User: How does this nanobody sit on its target, the competence protein TfoX from Bacteroidota?
The target sequence, possibly a single domain: MEELSKLPNIGKTLAEKLVLIGIENASQLRNTGTENVFIRLKTVDKDACINMLCAIEGAILGIRWHDLEKVRKEELKAFFRMTNIS
The starting design: QVQLVESGGGLVQAGDSLTLSCAASGRLDSVAYYGWFRQHPGKEREFVASILVRTGRTYYADSVKGRFTISRDDVKNMVYLQMNSLKPEDTAVYYCAALVRETDGGEVYFDDYWGQGTQVTVSS

Expert: It lies across a mostly helical surface. The binder's Tyr33, Phe37, Ser50 and Leu99 gather around the target's Met82, while its Phe47 reaches Ile39 and its Trp114 reaches Ile85. Salt bridges join the binder's Arg54, Arg101 and Asp112 to the target's Glu75, Glu74 and Arg81, respectively. Numbering runs sequentially along each chain, without an antibody scheme. All structures and outcomes here are computed, and none is confirmed by experiment.

User: What does T103V do? The binder's Thr103, in CDR3, has no lasting contact with the target.

Expert: It is expected to enhance affinity, and this candidate becomes the working design. Valine makes no lasting contact either, so the interface leaves the gain unexplained.

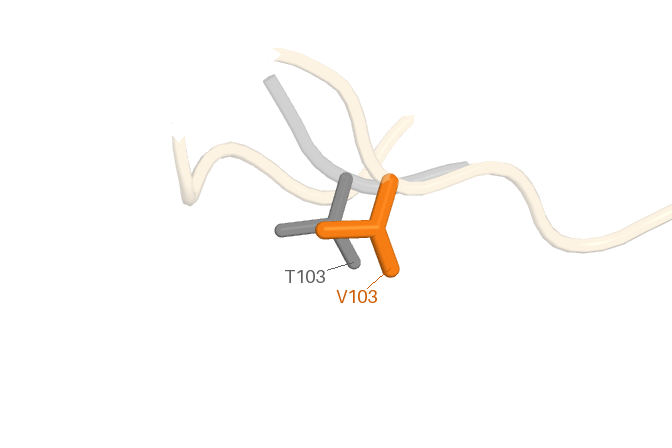
T103V, with no target residue near enough to draw; close-ups show the old side chain in gray, the new in orange and target residues in blue. The close-ups each come from a single predicted structure, whose polar contacts are dashed; the text follows the consensus of the predictions, so the two can differ.

User: And F110Y? Phe110, in CDR3, rests against the target's Lys77 and Ala78, and its backbone hydrogen-bonds to Arg81.

Expert: Predicted binding is essentially unchanged, so phenylalanine stays. Tyrosine keeps the backbone bond, lies against Ala78 and Arg81, and adds a hydrogen bond to Glu74. That exposed bond may be worth little, since water can satisfy the same groups.

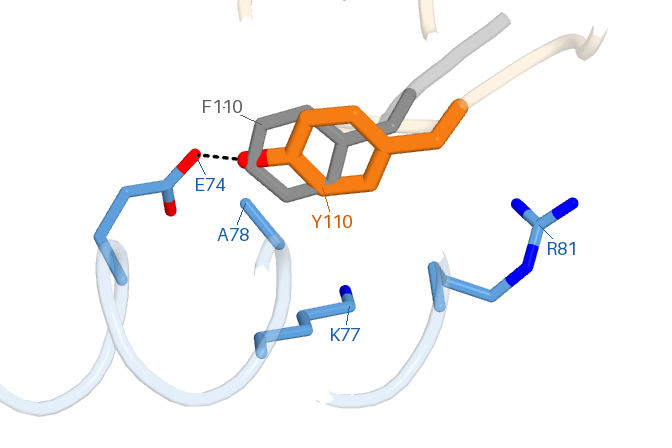
F110Y with the target's Glu74, Lys77, Ala78 and Arg81.

User: Asp112, in CDR3, pairs with the target's Arg81 and touches Ile85. What happens with D112N?

Expert: The candidate is much less likely to bind, by the model, and is dropped. Asparagine keeps Ile85 but loses Arg81, and the binder's Ser50 leaves Met82. A new salt bridge from the binder's Asp62 to Arg40 does not compensate. The likely cost is that position 112 stays polar while no longer engaging Arg81 in any way.

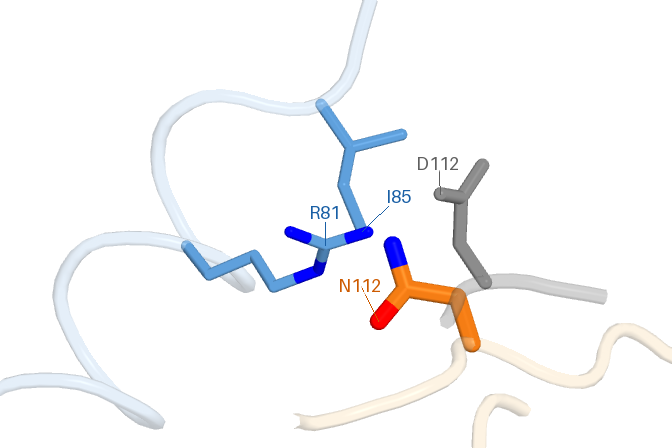
D112N with the target's Arg81 and Ile85.

User: What about Y59F? Tyr59, in CDR2, lies against the target's Glu35 and Phe79 and hydrogen-bonds to Glu35.

Expert: This is computed to be unfavorable, so tyrosine remains. Phenylalanine keeps both neighbors but cannot make the hydrogen bond, and the binder's Arg57 pairs with Glu35 instead. The hydroxyl probably helps beside this acidic residue, although other contacts also rearrange.

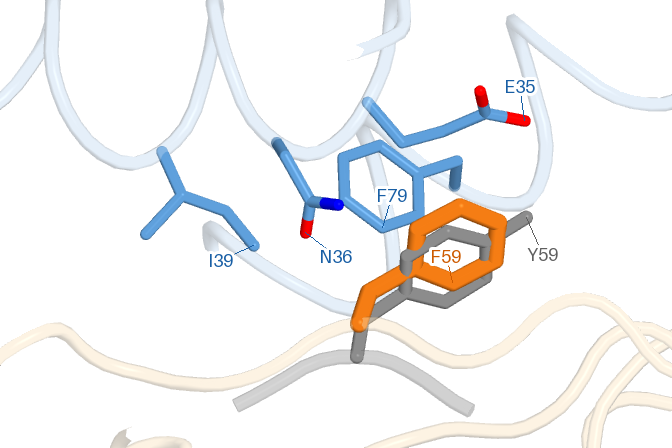
Y59F with the target's Glu35, Asn36, Ile39 and Phe79.

User: Leu52, in CDR2, only grazes the target's Glu75. How does L52E fare?

Expert: Predicted binding is improved, and L52E joins the working design. The new glutamate sits near Glu75, where repulsion would be expected. The binder's Trp114 gains Ser86, but its Tyr59 loses the hydrogen bond to Glu35, and its Val108 and Phe110 lose Glu74 and Lys77, respectively. These contacts do not account for the gain.

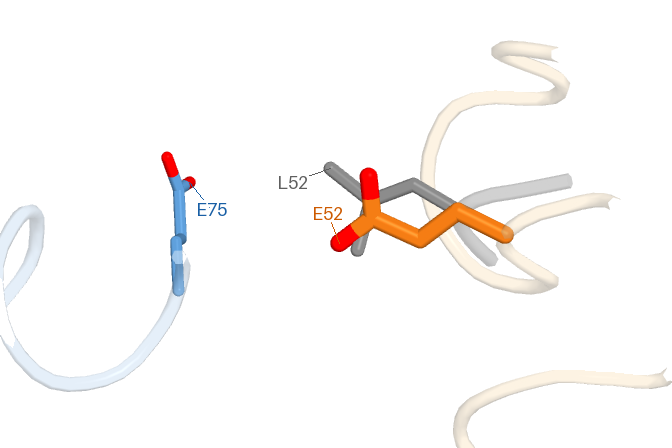
L52E with the target's Glu75.

User: Phe110 now rests on the target's Ala78 and Arg81. What does F110H do?

Expert: It is expected to reduce affinity and is not kept. Histidine touches Ala78 and makes a backbone hydrogen bond to Arg81, but no longer lies against that arginine. Its smaller, more polar ring probably covers this patch less well than phenylalanine or tyrosine.

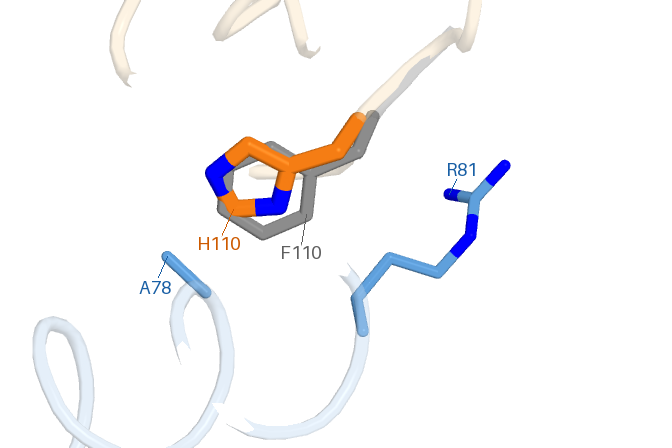
F110H with the target's Ala78 and Arg81.

User: The binder's Gly35, in CDR1, just brushes the target's Met82. What comes of G35A?

Expert: Predicted binding is sharply reduced, so glycine stays. The added methyl presses against Met82. Although that looks like an extra contact, it plausibly takes up room the methionine needs.

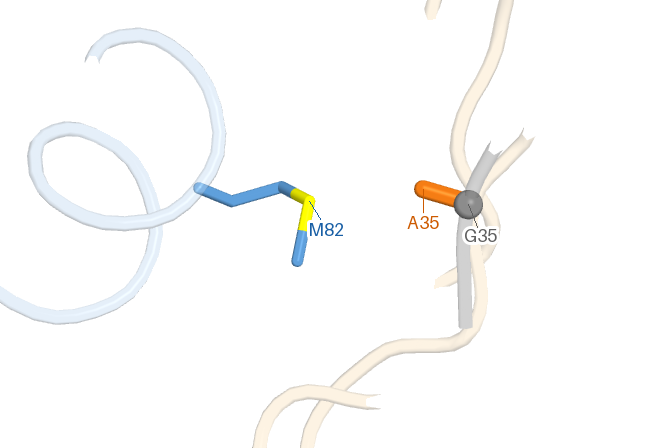
G35A with the target's Met82.

User: And G35L, at that same glycine beside Met82?

Expert: It is computed to be strongly unfavorable and is set aside. Leucine reaches Met82, but the binder settles in a different position, with its Tyr33 losing Ala78 and Met82 and its Ser50 also losing Met82. Both replacements suggest that the absence of a side chain here makes space for the methionine.

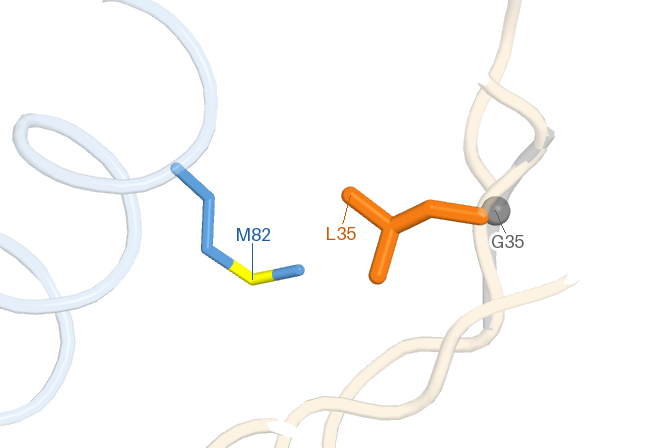
G35L with the target's Met82, the old binder overlaid on the new pose.

User: Arg57, in CDR2, sits near the target's Arg72, another positive charge. What about R57W?

Expert: The model makes this candidate less likely to bind, so arginine is retained. Tryptophan finds no stable partner, and the binder's Leu99 loses Ala78. Removing a possible repulsion is apparently not enough, perhaps because arginine also complements the nearby Glu75 of the target.

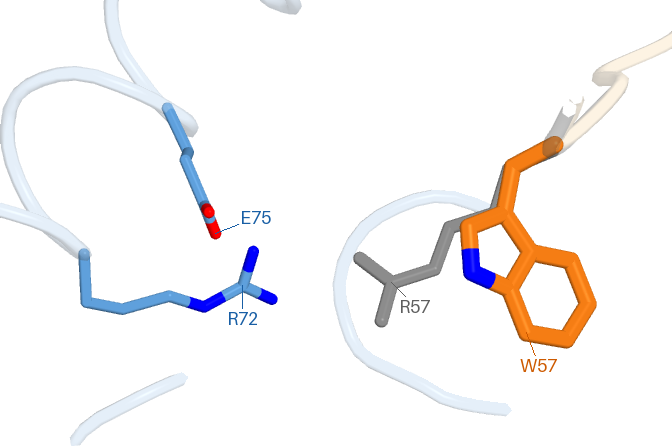
R57W with the target's Arg72 and Glu75.

User: What does F110R do to the ring that covers the target's Ala78 and Arg81?

Expert: It is expected to reduce affinity greatly, and Phe110 stays. The model cannot place this binder reliably, so there are no new contacts to interpret. Trading an aromatic surface for a positive charge beside Arg81 is a plausible cause.

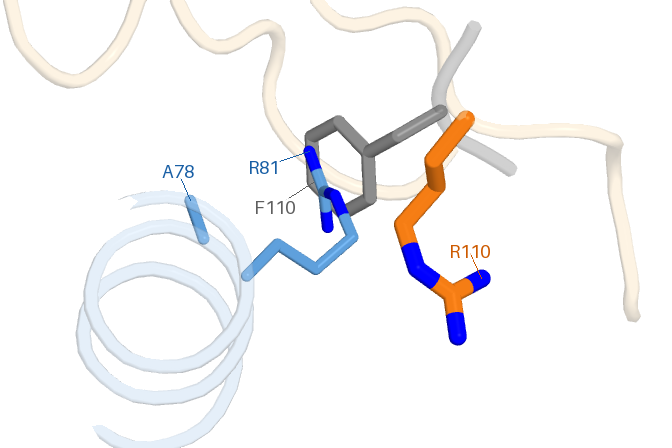
F110R with the target's Ala78 and Arg81.

User: How about D112P? Asp112 still forms its salt bridge with the target's Arg81.

Expert: This is computed to be favorable and is carried into the working design. Proline nestles against Arg81 and Ile85. The binder's Val108 and Phe110 now touch Glu74, and the Val108 backbone hydrogen-bonds to Lys77. The salt bridge is therefore dispensable in the model. Unlike asparagine, proline seems to substitute nonpolar contact with Arg81, and it may also stiffen CDR3.

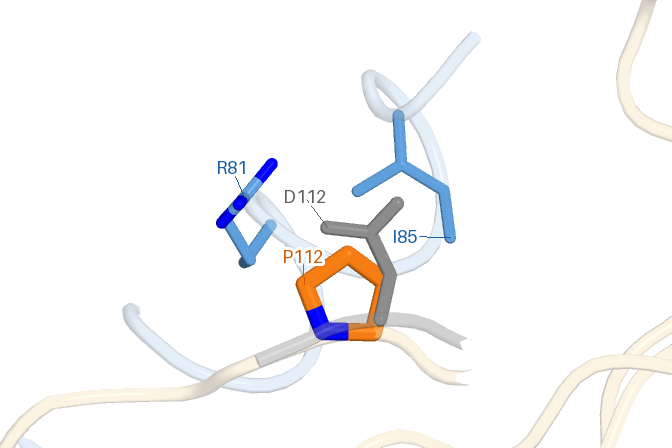
D112P with the target's Arg81 and Ile85.

User: Ser50, in CDR2, touches the target's Met82. What is the effect of S50I?

Expert: The candidate is more likely to bind, by the model, and becomes the working design. Isoleucine meets both Phe79 and Met82, probably filling a hydrophobic space that serine leaves open. The binder's Phe47 exchanges Thr83 for Ile39, and its Val108 loses the backbone bond to Lys77.

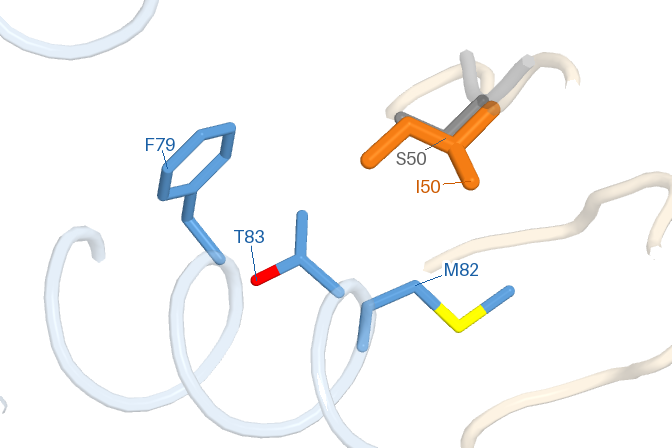
S50I with the target's Phe79, Met82 and Thr83.

User: Ala97, at the base of CDR3, lightly contacts the target's Met82 and Ile85. What happens with A97M?

Expert: Predicted binding is greatly reduced, so alanine remains. The new methionine meets Met82, but the binder is displaced: its Tyr33 leaves Ala78 and Met82, and its Arg54 loses the salt bridge to Glu75. This resembles G35L and suggests crowding around Met82.

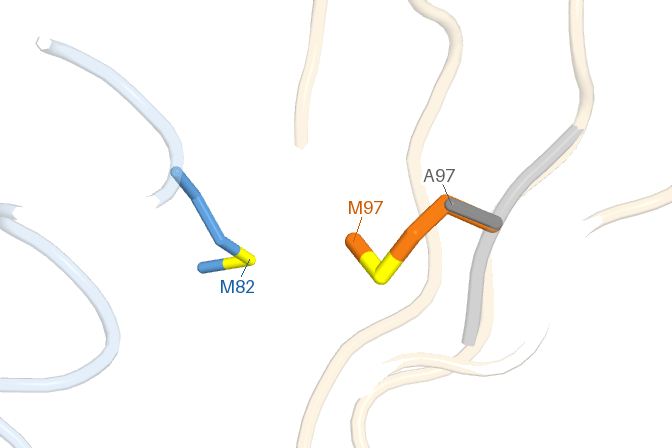
A97M with the target's Met82, the old binder overlaid on the new pose.

User: Leu99, in CDR3, sits against the target's Ala78, Arg81 and Met82. What about L99R?

Expert: It is computed to be highly unfavorable and is discarded. Arginine still touches Arg81 and Met82 and hydrogen-bonds to the Arg81 backbone, but it loses Ala78. The binder's Pro112 comes away from Arg81 and Ile85, and its Phe110 loses the backbone bond to Arg81. A long, charged side chain likely disrupts this largely nonpolar spot.

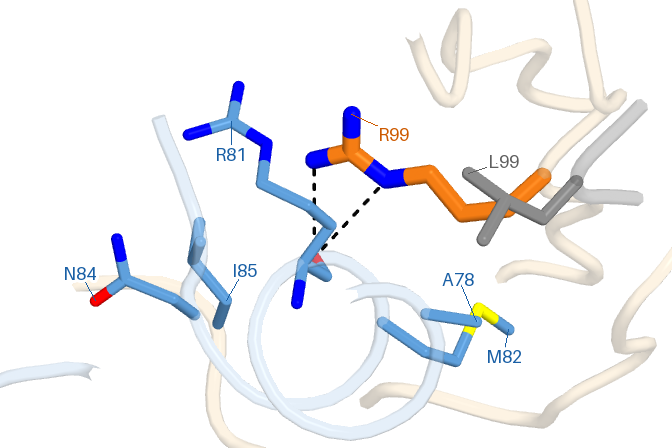
L99R with the target's Ala78, Arg81, Met82, Asn84 and Ile85.

User: And L99K, replacing the same leucine among Ala78, Arg81 and Met82?

Expert: This candidate is far less likely to bind, by the model, and Leu99 stays. No dependable arrangement of the complex emerges. Together with L99R, that suggests positive charge fits poorly between Arg81 and the hydrophobic patch.

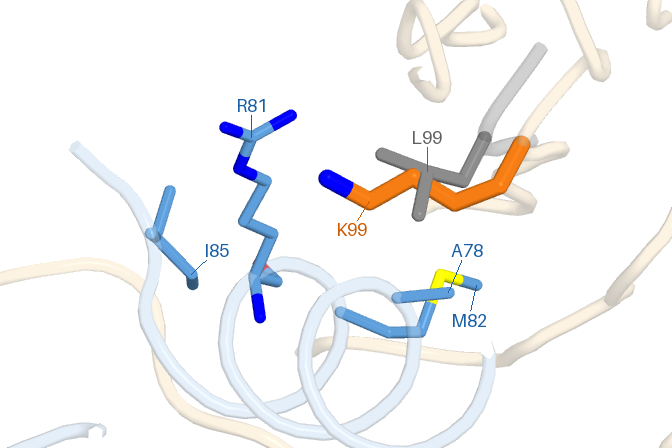
L99K with the target's Ala78, Arg81, Met82 and Ile85.

User: Arg54, in CDR2, forms a salt bridge with the target's Glu75. What does R54H do?

Expert: Predicted binding is about the same, and the working design keeps arginine. Histidine makes no persistent contact, so this bridge seems to contribute little, possibly because the binder's Arg57 can also pair with Glu75.

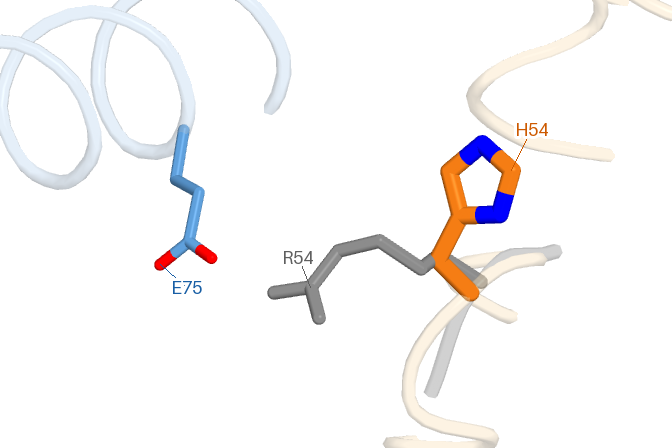
R54H with the target's Glu75.

User: Arg101, in CDR3, forms a salt bridge with the target's Glu74. What does R101L do?

Expert: It is expected to reduce affinity substantially and is not adopted. Leucine does not engage the target. The binder's Val108 also loses Glu74, its Phe110 loses the backbone bond to Arg81, and its Trp114 leaves Ser86. This bridge probably helps hold CDR3 in place.

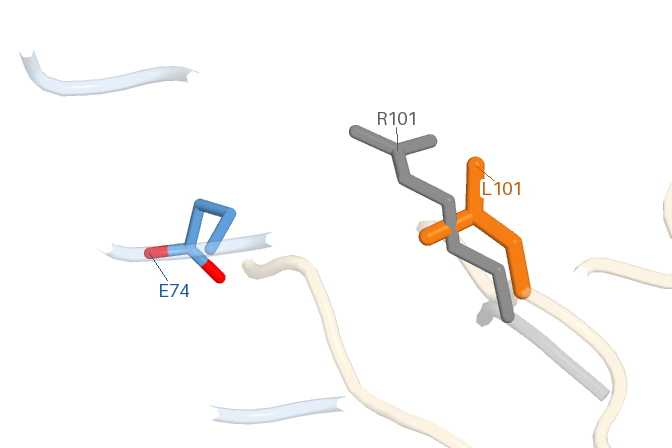
R101L with the target's Glu74.

User: Which design comes out best overall?

Expert: The one carrying T103V+L52E+D112P+S50I. Its predicted binding is greatly improved over the start, and its interface is modelled with confidence.
Its sequence: QVQLVESGGGLVQAGDSLTLSCAASGRLDSVAYYGWFRQHPGKEREFVAIIEVRTGRTYYADSVKGRFTISRDDVKNMVYLQMNSLKPEDTAVYYCAALVREVDGGEVYFDPYWGQGTQVTVSS

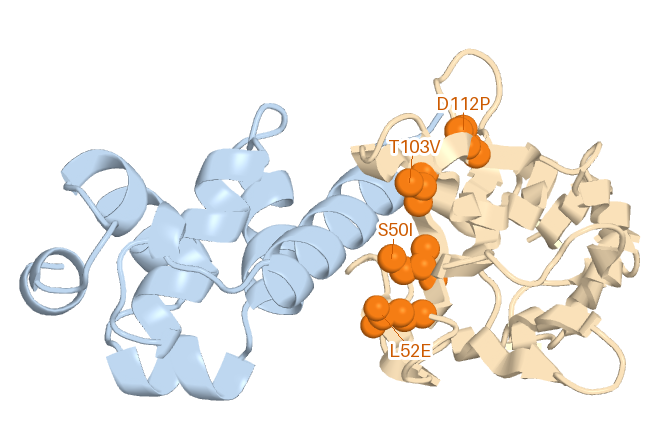
The whole final complex, with the target in pale blue, the binder in pale orange and side chains that differ from the start as orange spheres.

User: What does this target want from a binder?

Expert: The predictions favor a close, nonpolar fit around the target's Ala78, Phe79, Met82 and Ile85. On the binder, that means isoleucine at 50, leucine at 99, phenylalanine or tyrosine at 110, and proline at 112, with Gly35 and Ala97 kept small to leave room for Met82. The binder's Tyr33, Phe37, Phe47 and Trp114 also line the interface, though no replacement tests them.

Around that core, the model favors the binder's Arg101 opposite Glu74, along with its Tyr59 and Arg57, while its Arg54 matters less. It also prefers Val103 and Glu52 in the binder, for reasons the contacts do not reveal.

The predictions argue against added bulk at binder positions 35 and 97, positive charge at 99 or 110, a small polar ring at 110, and giving up the salt bridge at 112 without another way to engage the target's Arg81.